Engineer: The target is alkylmercury lyase from Streptomyces: MELVVLAVPDCPNAPAMLQRLEQVLPGSAASVDVRVISSEEEAARYGMHGSPTLLVNGADPFAPPRAAVSVSCRIYRDAGGRAAGAPSVQQLAAALQQARPTGG

The starting antibody Fv is: VH: QVQLVQSGAEVKKPGASVKVSCKAFGYNFLEKIIHWVRQAPGQGLEWVGWIRPWLPATKYAQKFQGRVTMTRDTSISTAYMELSRLRSDDTAVYYCARLNRRRGRGYLDVWGQGTMVTVSS VL: DIQMTQSPSSVSASVGDRVTIACRASQDISNYLNWYQQRPGKAPQLLIYAASSLQSGVPSRFSGSGSGTDFTLTINSLQPEDFATYYCQQSYSNPSTFGGGTKLEIK

This is the structural model for those sequences.
């Protein structure tokens, strides 16, 4: 399983995403790579849908069906609809579990 | 082209501190974790810890917890390792090494030349 | 912490020989196992990552195998430049740990 966090250089919400991912991950087996996105062109090339974006095996598990490429701050919503700058630990755990291979 | 260049050898007395630098060339310093690994004379490799330069995070071997601090200066693409309350058994060559990943598997693909730190009374 | 045990601690062999170096992990680490070569007075250099993948520029006489807890590095047709110490490293969990090393002496 390959995990990449895409974010702009000064993203205030990327620290929370990285910290929460570390809480969910059982060690270095699924440790997270980082890519710093500095332009709209890079955002398009790597599929950033606002900062920060998590890619799991190259796909954004939190993207809505018509997610646009953007370098802007991204808003995540919890089960109660409350806005946040990154997914909750529970949301990240669920996304990673969904991406695991069948039988694995 | 990718290169890590470390600061020069140091001689210290017990109880002092040392700060080793590791300057990165040829890649985006923010994107790769830097590991610190030491090697006492005639001995094997011992992991000290790592620093993620971006949004910084560190992890230290328990043996060094409370004595080691890893920092960086992103404006000059340089990582630092500071070891305090030095003892004679801290005498070692200290290496920085870049963590690379392929398909989620990490490895240390580029190493600095090493910095000899000698602790003697 | 995951302990890595290398054997033998040293080996003496002739040019042209086949040498096998073993590395054992104290728990299952899948294929998160790397091999490094260190020549005297030099920094370590990556040989093999992910148990069996050769780093660019490494001669094909080097190979790695294993998964789980038991791993081997094999050097076929030993050359004079292979005189070095070899280290395995697990990259499965923190703290990342190295084997004790295997010193290869060439006659």
């Amino acid at each position: 399983m390959e995990l990449v966090v895409l974010a702009v250089p000064d993203c205030p919400n990327a620290p929370a995403m990285l910290q929460r991912l570390e809480q969910v991950l059982p060690g270095s087996a699924a440790s997270v790579d980082v890519r710093v996105i500095s332009s709209e062109e890079e955002a398009a090339r790597y599929g950033m849908h606002g900062s920060p974006t998590l890619l799991v095996n190259g796909a954004d598990p939190f993207a809505p069906p018509r997610a646009a490429v953007s370098v802007s701050c991204r808003i995540y919503r919890d089960a109660g609809g409350r806005a946040a700058g990154a997914p909750s630990v529970q949301q990240l755990a669920a996304a990673l579990q969904q991406a695991r291979p069948t039988g694995g | 082209q990718v290169q890590l260049v470390q600061s020069g050898a140091e001689v210290k007395k017990p109880g002092a501190s040392v700060k080793v630098s590791c300057k990165a060339f040829g890649y985006n310093f923010l994107e790769k974790i830097i590991h610190w690994v030491r090697q006492a004379p005639g001995q094997g490799l011992e992991w000290v810890g790592w620093i993620r330069p971006w949004l910084p995070a560190t992890k230290y071997a328990q043996k060094f917890q409370g004595r080691v601090t890893m920092t960086r200066d992103t404006s000059i693409s340089t990582a630092y390792m500071e070891l305090s309350r030095l003892r004679s058994d801290d005498t070692a060559v200290y290496y920085c090494a870049r963590l690379n990943r392929r398909r989620g598997r990490g490895y240390l693909d580029v190493w600095g030349q090493g910095t000899m730190v000698t602790v003697s009374s | 912490d995951i302990q890595m045990t290398q054997s033998p601690s040293s080996v003496s062999a002739s040019v042209g020989d086949r040498v096998t170096i073993a590395c054992r992990a104290s728990q299952d680490i899948s294929n998160y196992l790397n091999w490094y070569q260190q020549r005297p007075g030099k920094a370590p250099q990556l040989l093999i990552y992910a148990a069996s993948s050769l780093q660019s520029g490494v001669p094909s006489r080097f190979s790695g195998s294993g998964s789980g807890t038991d791993f081997t590095l094999t050097i076929n047709s030993l050359q004079p430049e292979d005189f070095a110490t070899y280290y395995c490293q697990q990259s499965y969990s923190n703290p990342s740990t190295f084997g004790g090393g295997t010193k290869l002496e060439i006659k």

Analyst: All structures and binding changes here are computed predictions, not measurements.

Engineer: Numbering each chain sequentially, what does heavy-chain W54I do?

Analyst: Trp54, in CDR-H2, lies against target Ala7, Ala14, Leu18, Val34 and Val36 and hydrogen-bonds to the Pro9 backbone. The variant comes out behind in the prediction. It has no reliable pose; isoleucine may fill this hydrophobic patch poorly.

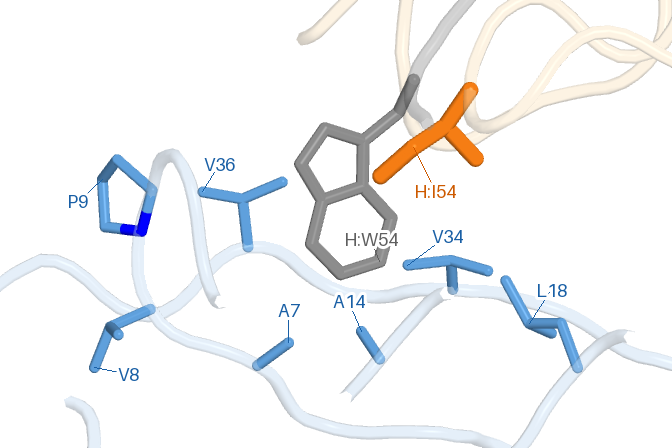
Heavy-chain W54I, old side chain gray and new orange, with target residues including Ala7, Leu18 and Val34 in blue. Here and below, any dashes link polar atoms that lie close in one sampled model; the discussion ignores those that don't recur across predictions.

Engineer: And light-chain Y32F?

Analyst: Tyr32, in CDR-L1, touches target Ala29 and hydrogen-bonds to its backbone. Computed binding goes down. The new placement is uncertain, but losing the hydroxyl plausibly costs that bond.

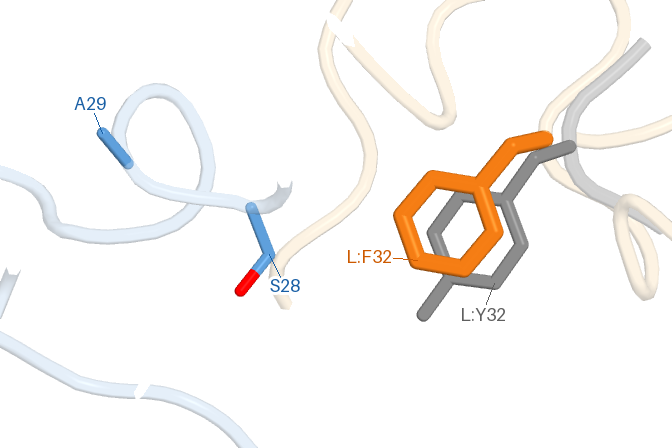
Light-chain Y32F with target Ser28 and Ala29.

Engineer: What about heavy-chain E31W?

Analyst: Glu31, in CDR-H1, rests on target Arg35 and hydrogen-bonds to the Val36 backbone. The change is predicted to be beneficial and is carried forward. Trp31 keeps both contacts and reaches target Tyr46, so broader packing may explain the gain. The pose also shifts: heavy-chain Trp50 meets target Ala29 and Ala30, heavy-chain Arg52 moves from target Leu18 to Val34, and heavy-chain Trp54 loses target Ala14 and its bond to Pro9.

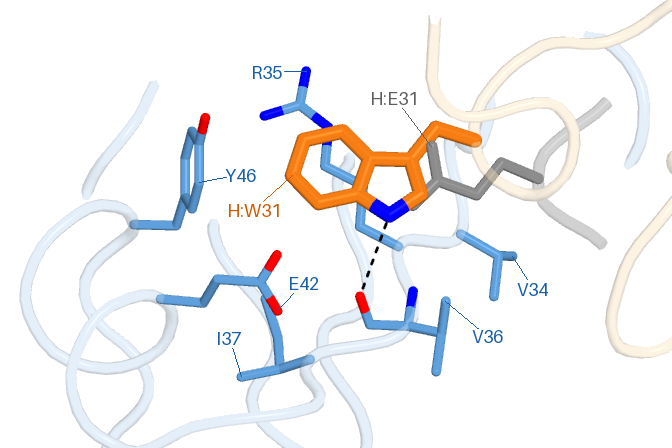
Heavy-chain E31W with target Arg35, Val36 and Tyr46.

Engineer: On that background, heavy-chain L55T?

Analyst: Leu55, in CDR-H2, contacts target Leu18 and Val34. This variant is expected to be a much weaker binder. No dependable pose emerges; the smaller, more polar threonine may cover those residues poorly in this setting.

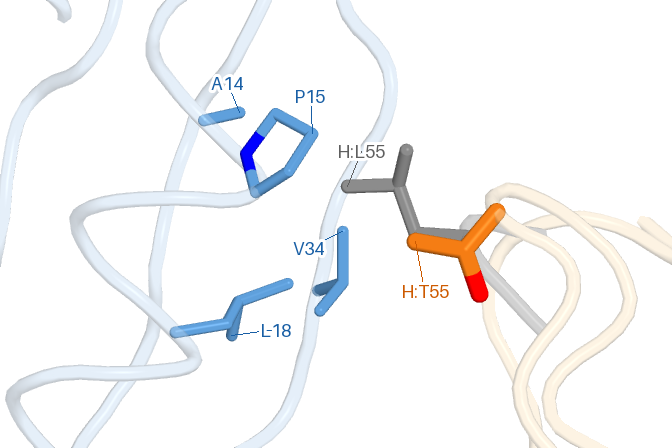
Heavy-chain L55T with target Pro15, Leu18 and Val34.

Engineer: How do heavy-chain W31D, W54Y and G104P fare together?

Analyst: Trp31 holds target Arg35, Val36 and Tyr46; Trp54 spans target Ala7 to Pro9 and Val34 to Val36; Gly104, in CDR-H3, grazes target Glu2. Computed binding drops sharply. The variant cannot be placed reliably. Lost packing or a stiffened loop could contribute, but no single change can be blamed.

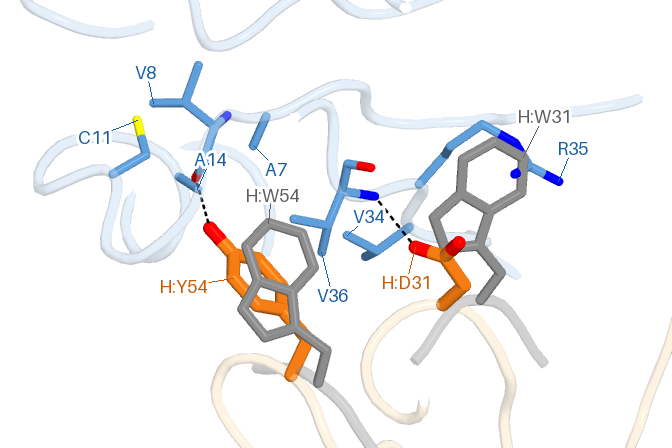
Heavy-chain W54Y and W31D with target Ala7, Val34, Arg35 and Val36.

Engineer: What does light-chain Y32F do with heavy-chain Trp31 present?

Analyst: Tyr32 now only brushes target Met1. The change is predicted to be strongly deleterious. Phe32 finds no lasting contact, and heavy-chain Trp54 loses target Pro9. These small differences don't explain so large a drop.

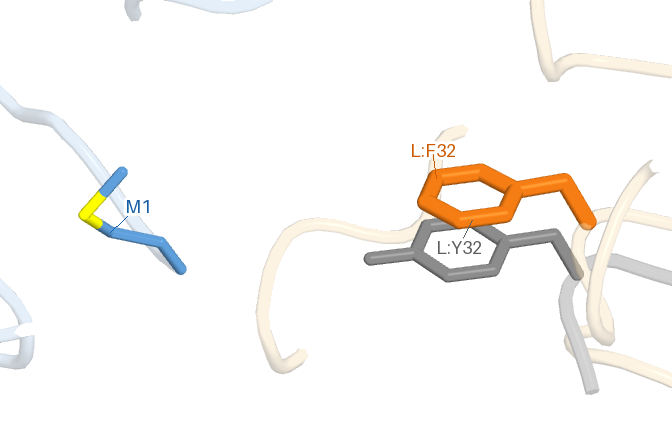
Light-chain Y32F with target Met1.

Engineer: And heavy-chain W54H?

Analyst: Trp54 bridges the target's Ala7 to Pro9 and Val34 to Val36 stretches. The variant falls far behind in the prediction. His54 hydrogen-bonds to the target's Val8 backbone but packs against only Val34 and Val36. Heavy-chain Arg52 and Arg101 gain bonds to the target backbone, yet these apparently cannot compensate for a smaller, polar ring on a hydrophobic surface.

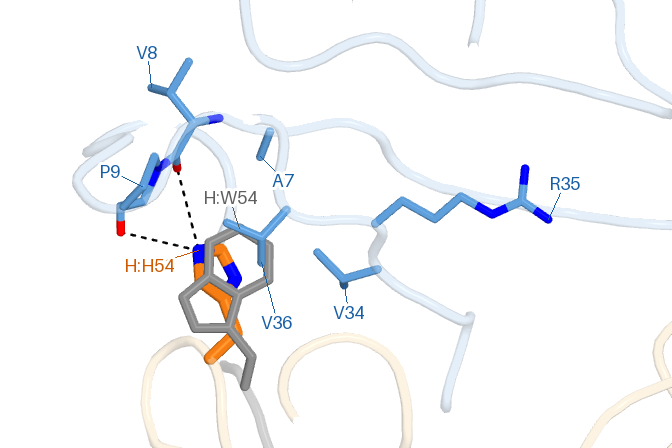
Heavy-chain W54H with target Val8, Val34 and Val36.

Engineer: What happens with heavy-chain R52L?

Analyst: Arg52, in CDR-H2, leans on target Val34. Computed binding goes down steeply. There is no trustworthy pose to inspect, though leucine may lack the necessary reach or hydrogen-bonding ability.

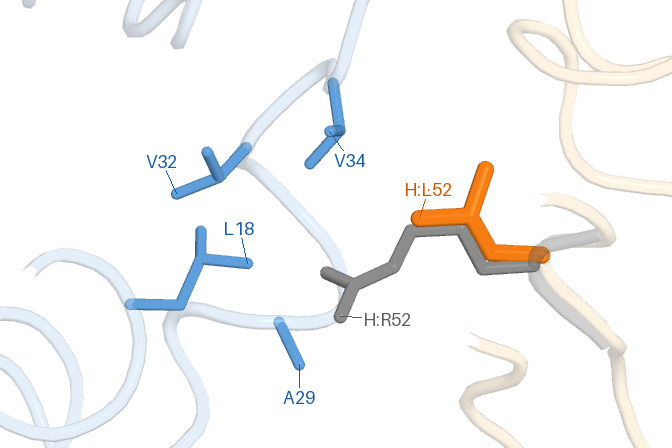
Heavy-chain R52L, laid onto the earlier design's pose, with target Leu18, Val32 and Val34.

Engineer: How about heavy-chain W54F, L55T and R101L together?

Analyst: Trp54 bridges the same two stretches, and Leu55 touches target Leu18 and Val34. Arg101, in CDR-H3, lies against target Ser31 and Asp33, with a salt bridge to Asp33 and a hydrogen bond to the Ala30 backbone. The combination comes out ahead in the prediction and becomes the best design so far.

In a shifted pose, Phe54 sits on target Ala7, Ala14, Val34 and Val36, Thr55 meets target Pro15, and Leu101 runs along target Ser31, Val32 and Asp33. Heavy-chain Trp31 adds packing against target Val36, while heavy-chain Arg52 regains target Leu18 and bonds to the Val32 backbone. Better nonpolar fit may outweigh the lost salt bridge. No one change earns the credit, and since L55T alone is strongly unfavorable, its effect probably depends on its partners.

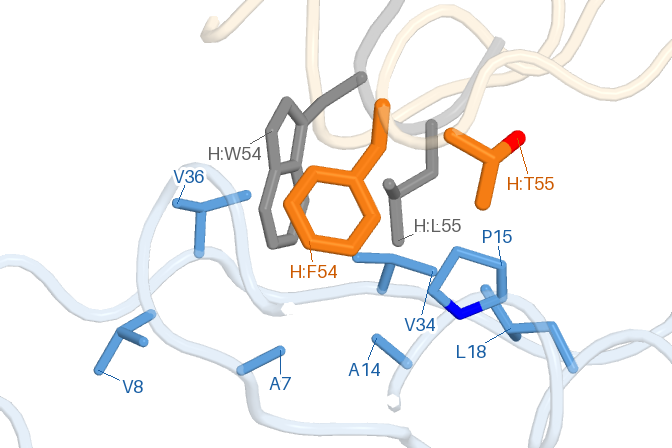
Heavy-chain W54F and L55T with target Ala7, Ala14, Pro15, Val34 and Val36.

Engineer: From there, heavy-chain L30K and R52Y with light-chain N94S?

Analyst: Leu30, in CDR-H1, contacts target Val36; Arg52 engages target Leu18, Val34 and the Val32 backbone; Asn94, in CDR-L3, skims target Ala29. A much weaker binder is expected. The pose is unresolved. Charge beside a valine or loss of the arginine's bond could matter, but the effects can't be separated.

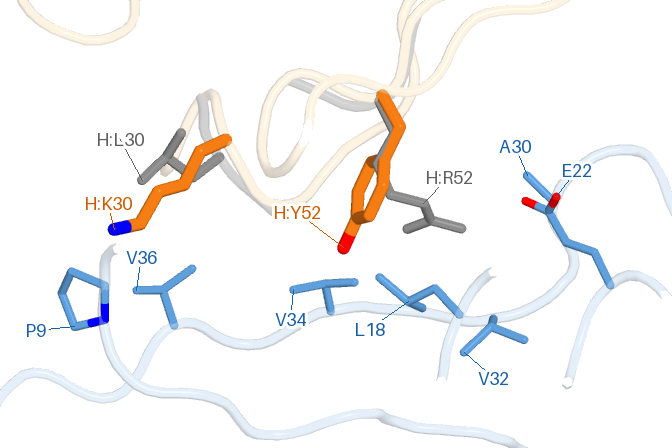
Heavy-chain R52Y and L30K, laid onto the earlier design's pose, with target Leu18, Val32 and Val36.

Engineer: And light-chain S91W?

Analyst: Ser91, in CDR-L3, has no persistent contact with the target. The change is predicted to be neutral and isn't kept. Trp91 makes no lasting contact either, which probably explains why its bulk matters little.

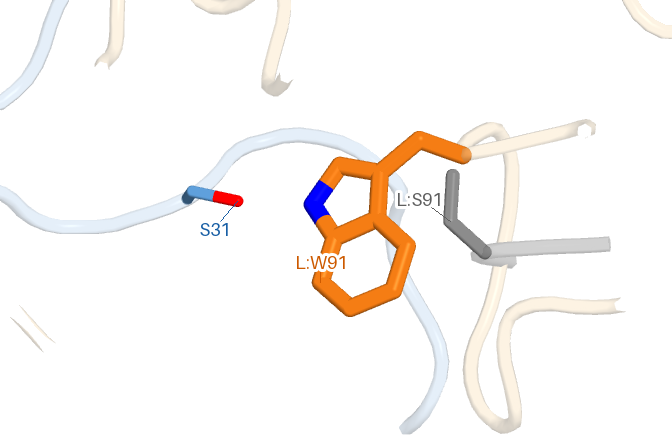
Light-chain S91W with target Ser31.

Engineer: What does heavy-chain W31E do?

Analyst: Trp31 currently rests against target Arg35, Val36 and Tyr46. Computed binding goes up on restoring glutamate, making this the best design so far. Glu31 lies along target Val34, Arg35 and Val36 and hydrogen-bonds to the Val36 backbone. Heavy-chain Asn28 picks up target Val36 and heavy-chain Thr55 reaches target Leu18, while heavy-chain Arg52 releases target Val34. Glutamate may fit this strand better in the shifted pose, which would explain the reversed preference.

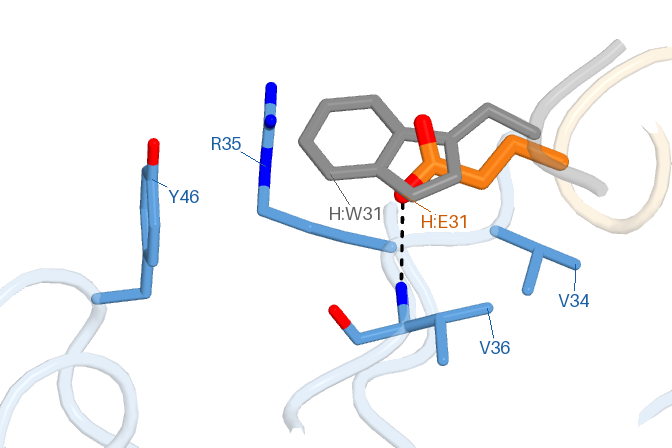
Heavy-chain W31E with target Val34, Arg35, Val36 and Tyr46.

Engineer: What about heavy-chain R52Y alone?

Analyst: Arg52 touches target Leu18 and bonds to the Val32 backbone. The prediction puts this variant far behind. No clear pose results; a rigid ring probably cannot reproduce arginine's flexible reach.

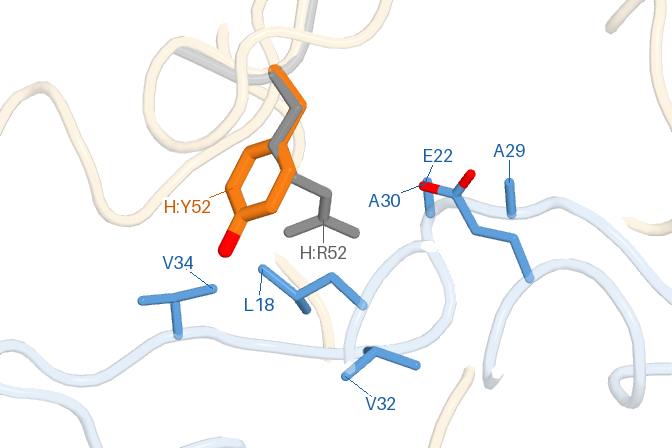
Heavy-chain R52Y, laid onto the earlier design's pose, with target Leu18, Glu22 and Val32.

Engineer: And heavy-chain R52N?

Analyst: Arg52 starts with those same contacts, target Leu18 and Val32. This change is predicted to be highly deleterious. Asn52 holds no stable contact, suggesting that it is too short despite being able to donate hydrogen bonds.

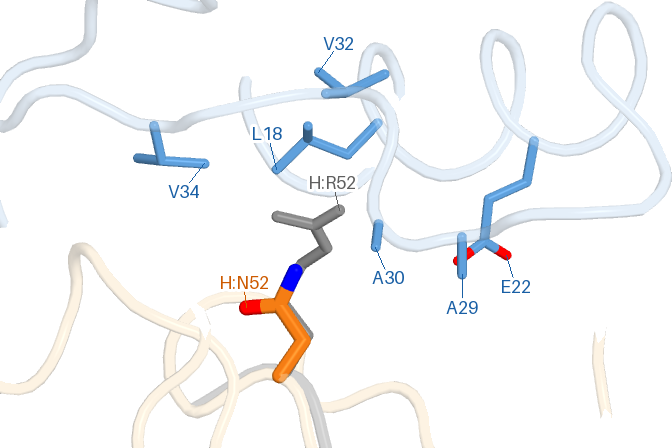
Heavy-chain R52N with target Leu18, Glu22 and Val32.

Engineer: How do heavy-chain E31D, T55P and G104Y fare?

Analyst: Glu31 follows target Val34 to Val36, Thr55 touches target Pro15 and Leu18, and Gly104 lightly brushes target Met1 and Ser31. Computed binding falls a long way. Without a reliable pose, a shorter acid, a constrained backbone and added bulk all remain possible causes.

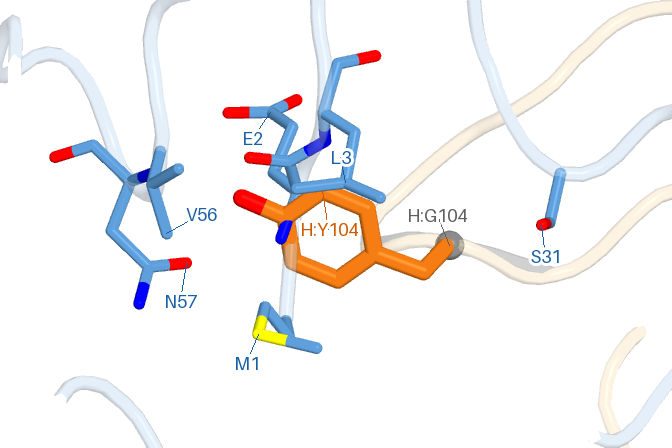
Heavy-chain G104Y, laid onto the earlier design's pose, with target Met1, Glu2 and Ser31.

Engineer: Which design is best overall?

Analyst: The one carrying heavy-chain W54F, L55T and R101L, with Glu31 restored. It is predicted to bind far better than the start, and its modelled interface is confident: VH: QVQLVQSGAEVKKPGASVKVSCKAFGYNFLEKIIHWVRQAPGQGLEWVGWIRPFTPATKYAQKFQGRVTMTRDTSISTAYMELSRLRSDDTAVYYCARLNLRRGRGYLDVWGQGTMVTVSS VL: DIQMTQSPSSVSASVGDRVTIACRASQDISNYLNWYQQRPGKAPQLLIYAASSLQSGVPSRFSGSGSGTDFTLTINSLQPEDFATYYCQQSYSNPSTFGGGTKLEIK

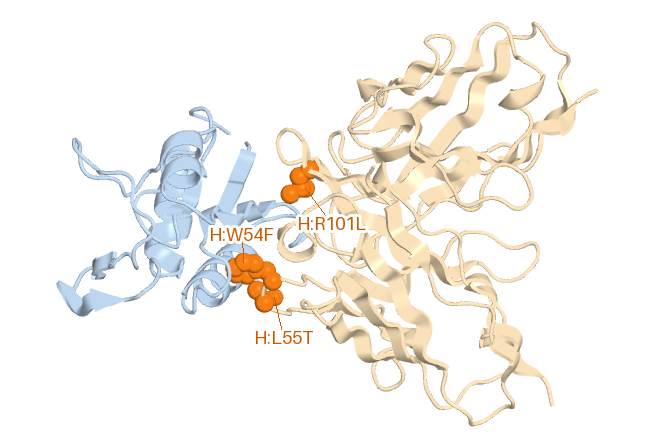
The final complex, target pale blue and binder pale orange, with side chains that differ from the start as orange spheres.

Engineer: What does this target want from a binder?

Analyst: The predictions favor heavy-chain coverage of target Ser31 to Val36 and the nearby hydrophobic helix face. On the heavy chain, that means a nonpolar aromatic at 54, with Phe54 accompanied by small Thr55 and aliphatic Leu101, and a long hydrogen-bond donor, Arg52, reaching the target's Val32 backbone. Position 31 favors a residue that lies along the strand and bonds to target Val36: glutamate in this setting, tryptophan in the starting one.

Heavy-chain Asn28 and Leu30 also cover target Val36, heavy-chain Lys32 forms a salt bridge with target Asp33, and light-chain Tyr92 pairs backbones with target Ser28, though no variant isolates their contributions.

The predictions disfavor leucine, tyrosine or asparagine at heavy-chain 52, isoleucine or histidine at 54, and Thr55 without its partners. They also favor keeping the hydroxyl of light-chain Tyr32, even where its contact looks slight.